User: The target is a putative RNA-binding protein with a KH domain, possibly a ribosomal protein, and this sequence may be just one domain of it: MSLTPTQRRYLRTLTHDLRPVILLGAKGATDAVAKELGNALDQHELVKIRLSGGDKDERQAQIDFLIAGTGAESIQQIGHVVVLFRRNNDDPKLALPR

The starting binder is a nanobody, numbered sequentially along its chain: QVQLVETGGGLVQAGGSLRLSCAASGNLSSIRFMGWFRQAPGKQRELVAAIFRDGSIHYADSVKGRFTISRDNTKGSVYLQMNSLKPEDTAVYYCAAYVPDPGGRLRPYWGRGTQVTVSS

Here is the predicted structure of the unmutated complex.
């Protein structure tokens, strides 16, 4: 199920107070990072990630890999930070608006 | 390096089907994963489907059940079969290949894109 525009706006209001749960190192988005992210998404649904350095294209490639590897979707991207969301349908964590 | 050429776009009525092809050439063994992206006018480019070296596959929720990504390992080609097309699928579709550099960081290579237009 895709997020509604109202749900996306709500999730964006939550991002300011999030602390990064995952910090990417020099190797960027690895298979191990994708596994760690999958676990974090199961626990929190909304996860802030600090991308490693490099130019904008390299940061976008890290995001693309993480989305493809976990099935999450992007809620917000500002500078070196991205917030990804994946619903835990078995055990929902966040109360999403209609 | 890697070069990508998309074909198969066109105009189709809602409910119809199209098959996109992406021919990859160059250092194909270096590719970590390939994917199809799309960009509609006024929207950001979005990932539609991806296929990894080990054969695992990801689909965006909006296309799941309607689109199928596949790969011909013999030819180095990646395909996107698009069934039950809707007007909201109208976009330029891009093939991308993601290749790690020597430091392990992924670098994308992009095709020029192919237009898909779905009329109501």
């Amino acid at each position: 199920m895709s997020l509604t525009p109202t749900q996306r706006r709500y999730l964006r209001t939550l991002t300011h107070d999030l602390r990064p749960v995952i910090l990417l190192g020099a190797k960027g988005a690895t298979d191990a990072v994708a596994k760690e992210l999958g676990n974090a998404l199961d626990q929190h649904e909304l996860v802030k990630i600090r991308l490693s350095g490099g130019d904008k294209d390299e940061r976008q490639a890290q995001i693309d890999f993480l989305i493809a590897g976990t099935g999450a979707e992007s809620i917000q991207q500002i500078g070196h930070v991205v917030v990804l969301f994946r619903r835990n349908n078995d055990d929902p964590k966040l109360a999403l608006p209609r | 390096q890697v070069q990508l050429v998309e074909t198969g776009g066109g105009l189709v009525q809602a409910g119809g089907s199209l098959r996109l092809s992406c021919a990859a050439s160059g250092n194909l063994s270096s590719i970590r994963f390939m994917g199809w992206f799309r960009q509609a006018p006024g929207k950001q480019r979005e990932l539609v489907a991806a296929i990894f070296r080990d054969g695992s596959i990801h689909y965006a929720d909006s296309v799941k059940g309607r689109f199928t990504i596949s790969r011909d390992n013999t030819k180095g080609s990646v395909y996107l079969q698009m069934n039950s097309l809707k007007p909201e699928d109208t976009a330029v579709y891009y093939c991308a290949a993601y290749v790690p550099d020597p430091g392990g960081r992924l670098r994308p290579y992009w095709g020029r894109g192919t237009q898909v237009t779905v009329s109501s």

Where does it sit?

Advisor: Mainly along a target helix carrying Glu58, Ala61, Asp64, Phe65 and Ala68, with the acidic Asp55 and Asp31 nearby. All structures and binding outcomes here come from computation, not measurement.

User: Does changing alanine 50 to phenylalanine make the nanobody a weaker binder?

Advisor: Yes, much weaker, by prediction. Ala50, in CDR2, just grazes the target's Ala68, and the variant has no reliable placement on the target. A ring probably needs more room than this spot offers.

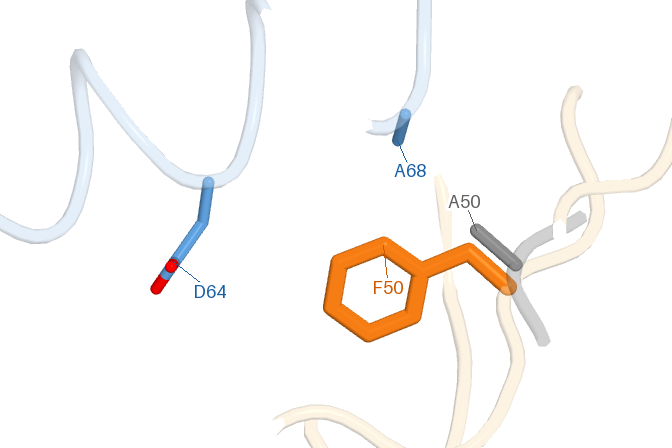
Alanine 50 to phenylalanine, with the old side chain gray, the new one orange, and the target's Asp64 and Ala68 blue. Dashes in these pictures mark polar contacts in a single prediction; some don't hold up in repeat predictions, and the text doesn't count them.

User: What happens if we go with arginine 107 to asparagine?

Advisor: Predicted binding gets far weaker. Arg107, in CDR3, forms salt bridges with the target's Asp55 and Glu58. With the short, neutral asparagine, no convincing complex emerges, though that alone doesn't show the charge is required.

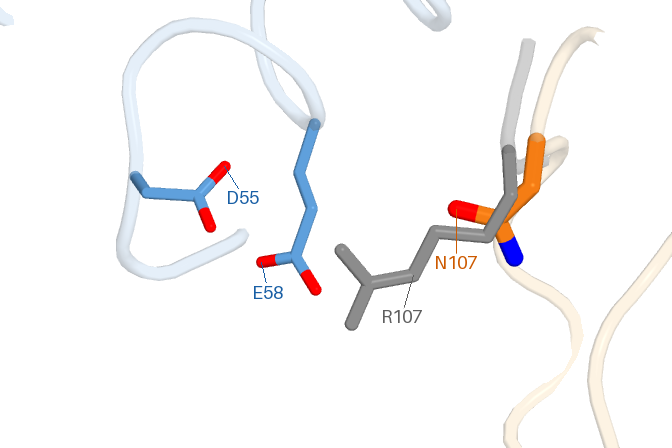
Arginine 107 to asparagine, with the target's Asp55 and Glu58.

User: What happens to affinity when leucine 106 becomes phenylalanine?

Advisor: Predicted affinity falls. Leu106, in CDR3, rests against the target's Phe65. An aromatic partner might seem apt, but the variant's placement is uncertain, perhaps because the loop cannot accommodate the added bulk.

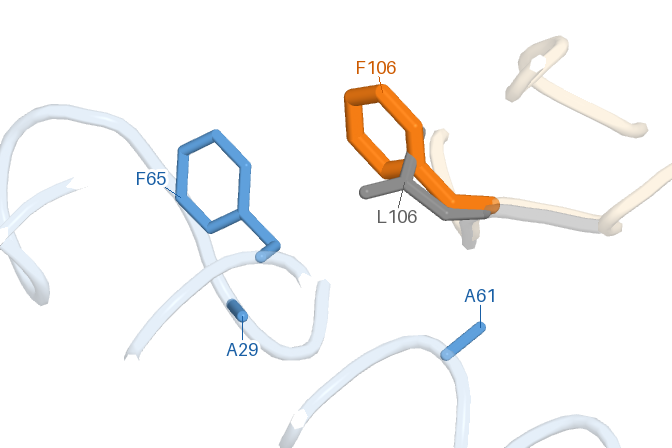
Leucine 106 to phenylalanine, laid onto the earlier pose, with the target's Ala29, Ala61 and Phe65.

User: What is the expected outcome of tyrosine 98 to phenylalanine?

Advisor: Probably greatly diminished binding. Tyr98, in CDR3, lies against the target's Ala61 and Asp64 and hydrogen-bonds to the latter. Phenylalanine lacks only the hydroxyl, yet gives no dependable pose, suggesting that polar group matters in this design.

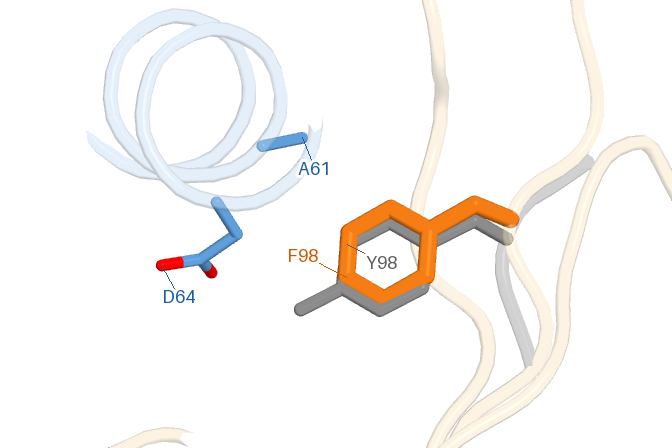
Tyrosine 98 to phenylalanine, with the target's Ala61 and Asp64.

User: I'm worried arginine 107 to tyrosine might wreck binding. Should I be?

Advisor: No, predicted binding stays about the same. The salt bridges to the target's Asp55 and Glu58 disappear, and tyrosine makes no consistent contact in their place. The charge therefore seems dispensable, and the contacts don't explain why tyrosine is tolerated. With no gain, the starting design remains the best design so far.

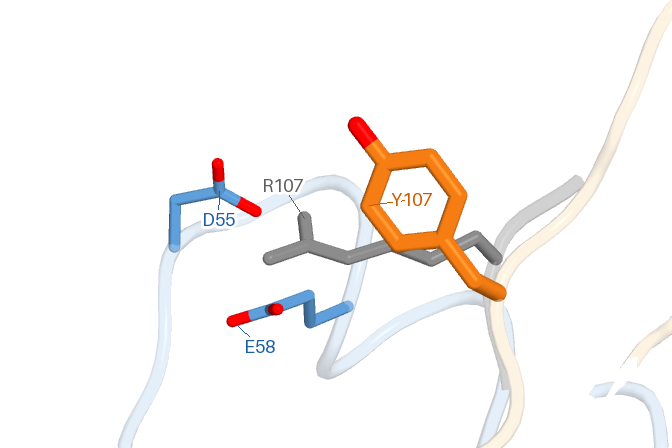
Arginine 107 to tyrosine, with the target's Asp55 and Glu58.

User: Does arginine 32 to valine weaken binding?

Advisor: Yes, it is predicted to. Arg32, in CDR1, pairs with the target's Asp31 and leans on its Phe65. Valine leaves the docking in doubt, plausibly because it has neither the charge nor the reach for those roles.

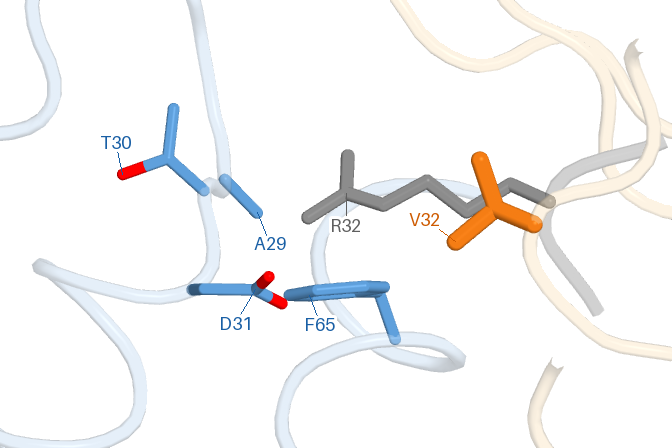
Arginine 32 to valine, with the target's Ala29, Thr30, Asp31 and Phe65.

User: What if we go with phenylalanine 52 to tyrosine?

Advisor: Modelled binding gets much weaker. Phe52, in CDR2, covers the target's Phe65 and Ala68, and the variant finds no trustworthy pose. The added hydroxyl may be crowded or lack a partner on this nonpolar patch.

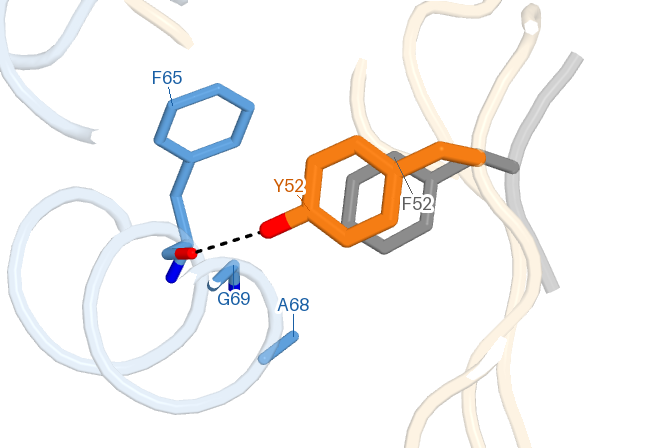
Phenylalanine 52 to tyrosine, with the target's Phe65, Ala68 and Gly69.

User: How does affinity respond to histidine 58 to valine?

Advisor: Computed affinity falls steeply. The binder's His58, in CDR2, touches the target's Ala68 and Gly71 at the helix's end. Valine yields no clear binding arrangement, and may be too short and nonpolar for a place where backbone groups are exposed.

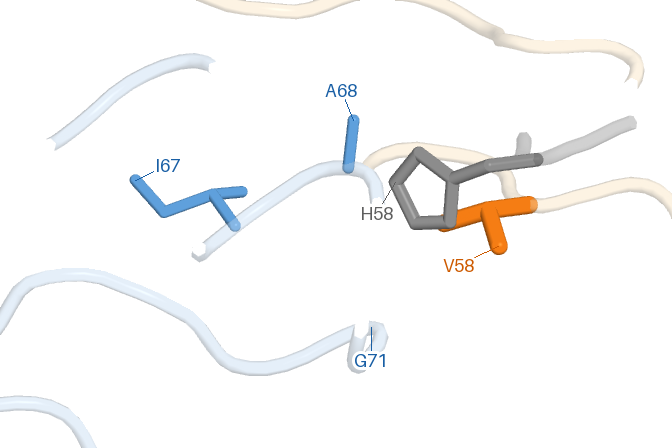
Histidine 58 to valine, with the target's Ile67, Ala68 and Gly71.

User: What should we expect from phenylalanine 33 to isoleucine?

Advisor: Probably diminished binding. Phe33, in CDR1, meets the target's Phe65, and with isoleucine the complex is poorly defined. Both residues are hydrophobic, so the flat ring itself likely contributes to the fit.

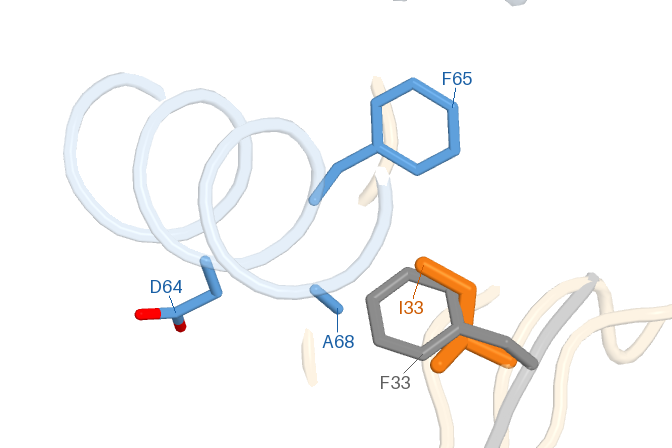
Phenylalanine 33 to isoleucine, laid onto the earlier pose, with the target's Asp64, Phe65 and Ala68.

User: Should I worry that proline 108 to isoleucine might wreck binding?

Advisor: Binding is indeed predicted to worsen. Pro108, in CDR3, only brushes the target's Asp57 and Ala61, and the variant has no settled position. A larger, purely nonpolar side chain may be ill suited to this acidic stretch.

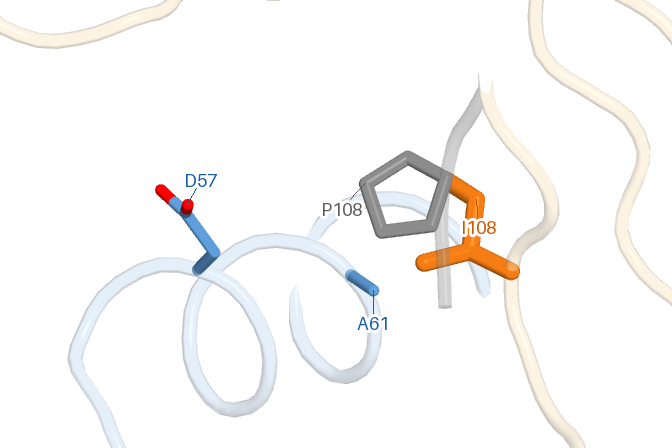
Proline 108 to isoleucine, with the target's Asp57 and Ala61.

User: Does arginine 107 to threonine make a weaker binder?

Advisor: Yes, a far weaker one in the prediction. Threonine cannot keep the salt bridges to the target's Asp55 and Glu58, and no credible pose results. Since tyrosine is tolerated and asparagine is not, side-chain size may matter more than charge.

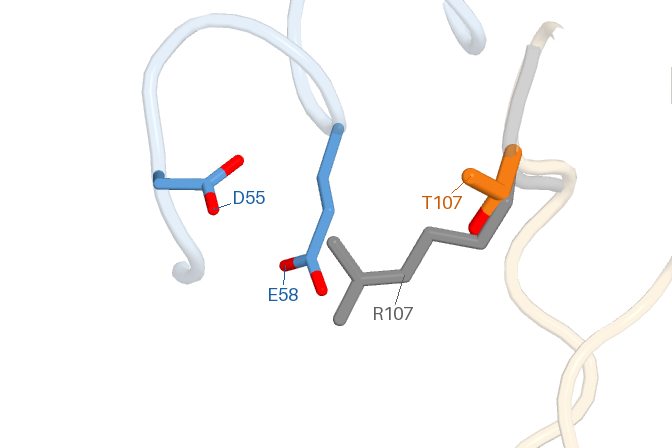
Arginine 107 to threonine, laid onto the earlier pose, with the target's Asp55 and Glu58.

User: What happens with proline 108 to threonine?

Advisor: Predicted binding improves, making this the best design so far. Where proline skims the target's Asp57 and Ala61, threonine sits against its Asp64 and hydrogen-bonds to it. A hydroxyl suits that carboxylate, which may be what isoleucine lacks.

The nanobody also shifts. Its Phe33 gains contact with the target's Asp64 and Ala68, and its Leu47 with the target's Ile67. Its Phe37 leaves Asp64, and its Tyr98 no longer hydrogen-bonds there. The binder's Asp61 also moves away from the target's Glu73, possibly easing repulsion.

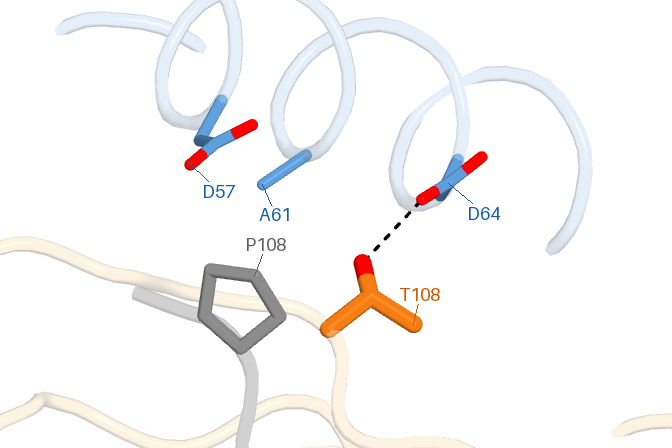
Proline 108 to threonine, with the target's Asp57, Ala61 and Asp64.

User: With Thr108 kept, what does alanine 50 to phenylalanine do to affinity?

Advisor: Predicted affinity falls sharply. The binder's Ala50 now fits snugly against the target's Ala68, and phenylalanine again prevents a reliable placement. The shift apparently opens no room for a ring.

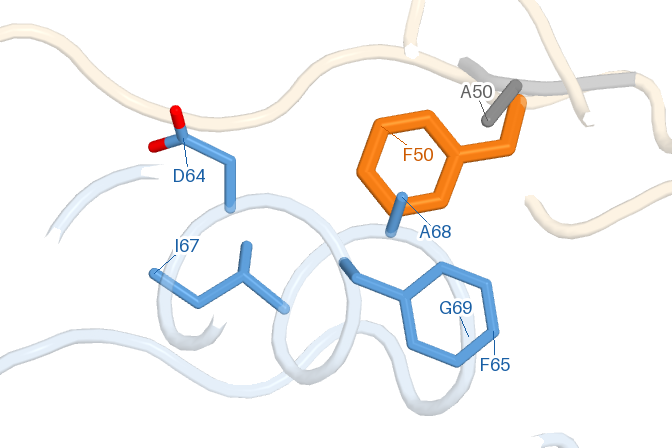
Alanine 50 to phenylalanine, laid onto the earlier pose, with the target's Asp64, Phe65, Ile67, Ala68 and Gly69.

User: What is the expected outcome of leucine 106 to lysine?

Advisor: Probably much poorer binding. Leu106 now makes only glancing contact with the target's Glu58 and Ala61. A positive charge looks attractive near that glutamate, but the variant's pose is unresolved. Like phenylalanine, lysine may take up too much space.

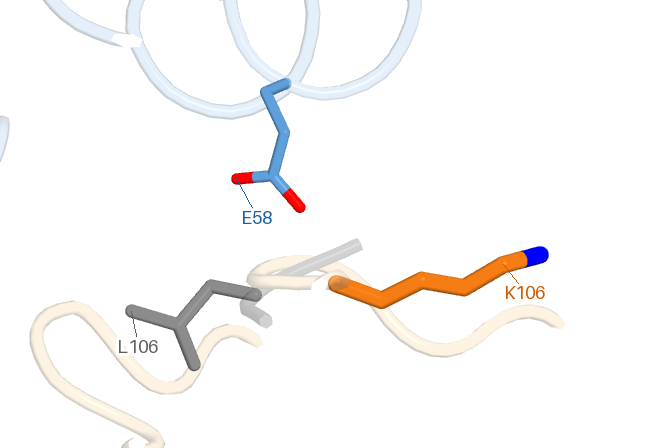
Leucine 106 to lysine, with the target's Glu58.

User: I'm worried about histidine 58 to tyrosine. Should I be?

Advisor: Yes, binding is predicted to worsen greatly. The binder's His58 now touches the target's Ala68 and Gly69 and hydrogen-bonds to the Gly69 backbone. Tyrosine touches Ala68 and Gly71 but loses that bond. The nanobody shifts, giving up the contacts its Phe33 and Leu47 gained with Thr108, so the larger ring may be nudging it out of place.

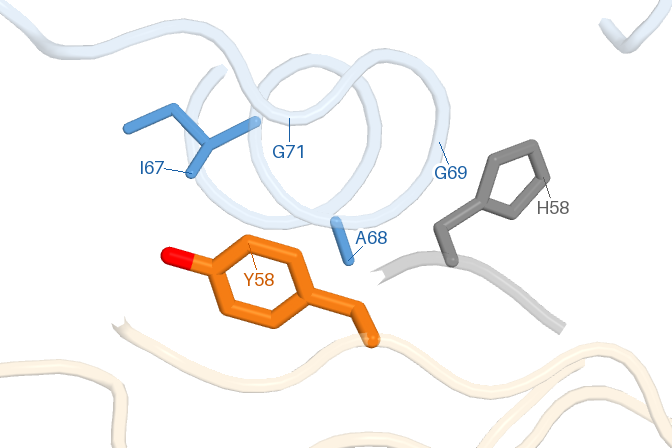
Histidine 58 to tyrosine, with the target's Ile67, Ala68, Gly69 and Gly71.

User: Does histidine 58 to glutamine weaken binding?

Advisor: No, it is predicted to strengthen it, and this becomes the best design so far. Glutamine keeps histidine's hydrogen bond to the target's Gly69 backbone and its contact with Ala68, and also lies along Thr70 and Gly71. A slender, flexible, polar side chain seems to follow the helix's end better than a ring or a stubby valine.

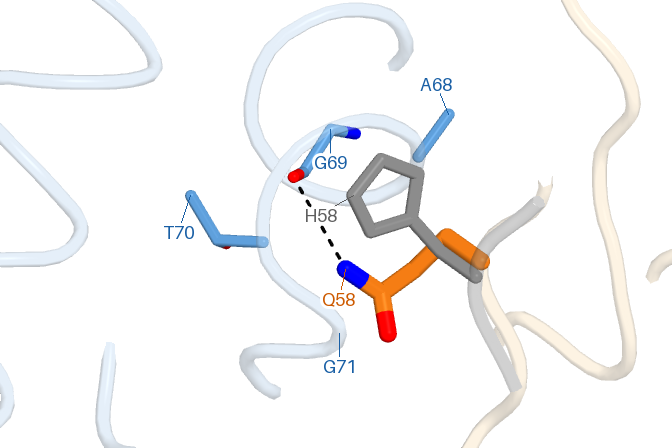
Histidine 58 to glutamine, with the target's Ala68, Gly69, Thr70 and Gly71.

User: Keeping Thr108 and Gln58, what if we go with alanine 50 to tryptophan?

Advisor: Modelled binding gets far weaker. The binder's Ala50 still nestles against the target's Ala68, and tryptophan leaves no believable complex. As with phenylalanine, crowding is the likely cause.

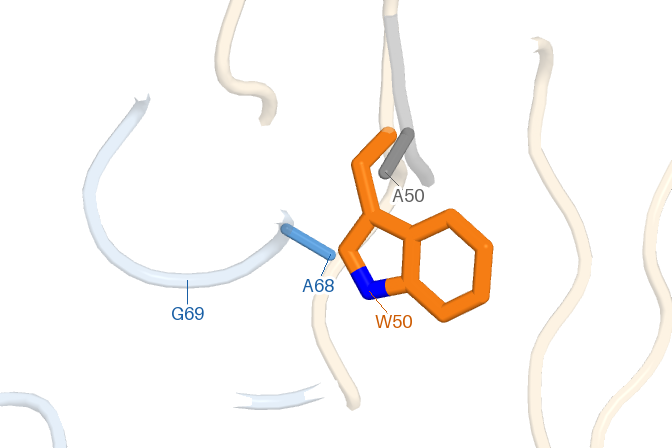
Alanine 50 to tryptophan, laid onto the earlier pose, with the target's Ala68 and Gly69.

User: What happens to affinity when leucine 106 becomes serine?

Advisor: Predicted affinity rises greatly, giving the best design so far. Leucine hardly reaches the target's Glu58 and Ala61, whereas serine hydrogen-bonds to that glutamate through both its side chain and its backbone. The binder's Arg105 also trades its salt bridge with Glu58 for a backbone hydrogen bond. A small polar residue probably lets the loop close around the carboxylate as the larger ones cannot.

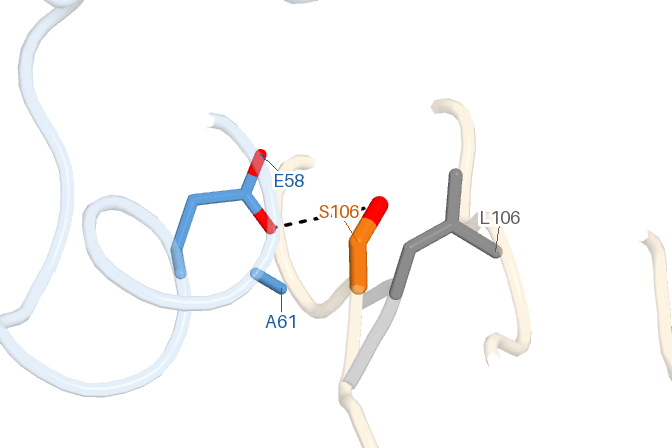
Leucine 106 to serine, with the target's Glu58 and Ala61.

User: With Ser106 added, what is the expected outcome of tyrosine 98 to methionine?

Advisor: Probably greatly diminished binding. Tyr98 now lies against the target's Ala61 and Phe65. Methionine contacts the target's Asp64 instead, with the nanobody in a different pose. The rigid ring may help hold the arrangement, although the phenylalanine result in the starting design suggests a ring alone is not enough.

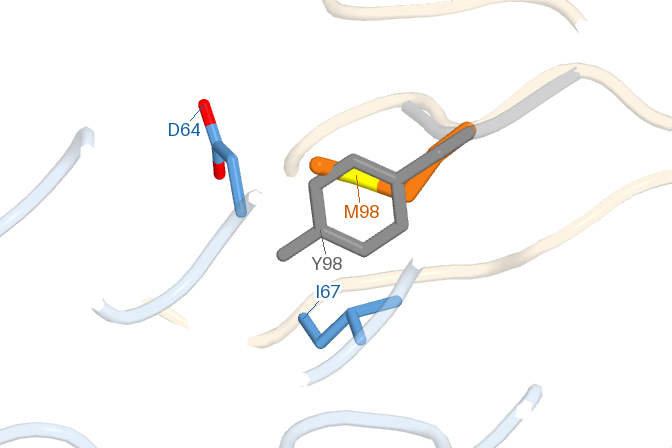
Tyrosine 98 to methionine, with the old binder laid onto the new pose and the target's Asp64 and Ile67.

User: Which design is best overall?

Advisor: The one combining proline 108 to threonine, histidine 58 to glutamine and leucine 106 to serine. It is predicted to bind far better than the starting design, and its modelled interface is well defined.

Its sequence is: QVQLVETGGGLVQAGGSLRLSCAASGNLSSIRFMGWFRQAPGKQRELVAAIFRDGSIQYADSVKGRFTISRDNTKGSVYLQMNSLKPEDTAVYYCAAYVPDPGGRSRTYWGRGTQVTVSS

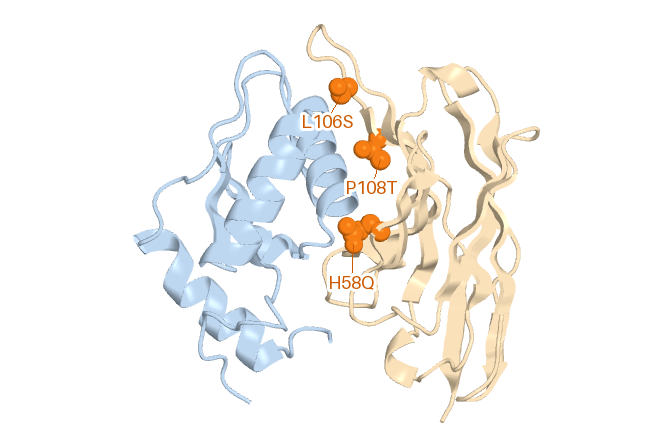
The whole final complex, with the target pale blue, the binder pale orange, and the side chains that differ from the start as orange spheres.

User: So what does this target want from a binder?

Advisor: The predictions favor a close nonpolar fit over the target's Ala61, Phe65 and Ala68, supplied by the binder's Phe33, Phe52 and Tyr98, with a small alanine at 50. The binder's Leu47 adds contact with the target's Ile67 and Ala68.

Around that core, they favor compact or slender hydrogen-bonding side chains: Ser106 for the target's Glu58, Thr108 for its Asp64, and Gln58 for its Gly69 backbone. The binder's Arg32 pairs with the target's Asp31, and its Arg107 ends up pairing with Asp55 and Asp57, though tyrosine at 107 does about as well in the starting design.

They disfavor rings at binder position 50, phenylalanine or lysine at 106, short side chains at 107, isoleucine at 108, valine at 32, and valine or tyrosine at 58. Even modest changes to the aromatic residues at 33, 52 and 98 lower predicted binding, and an acidic neighbor on the target is no guarantee that adding a positive charge helps.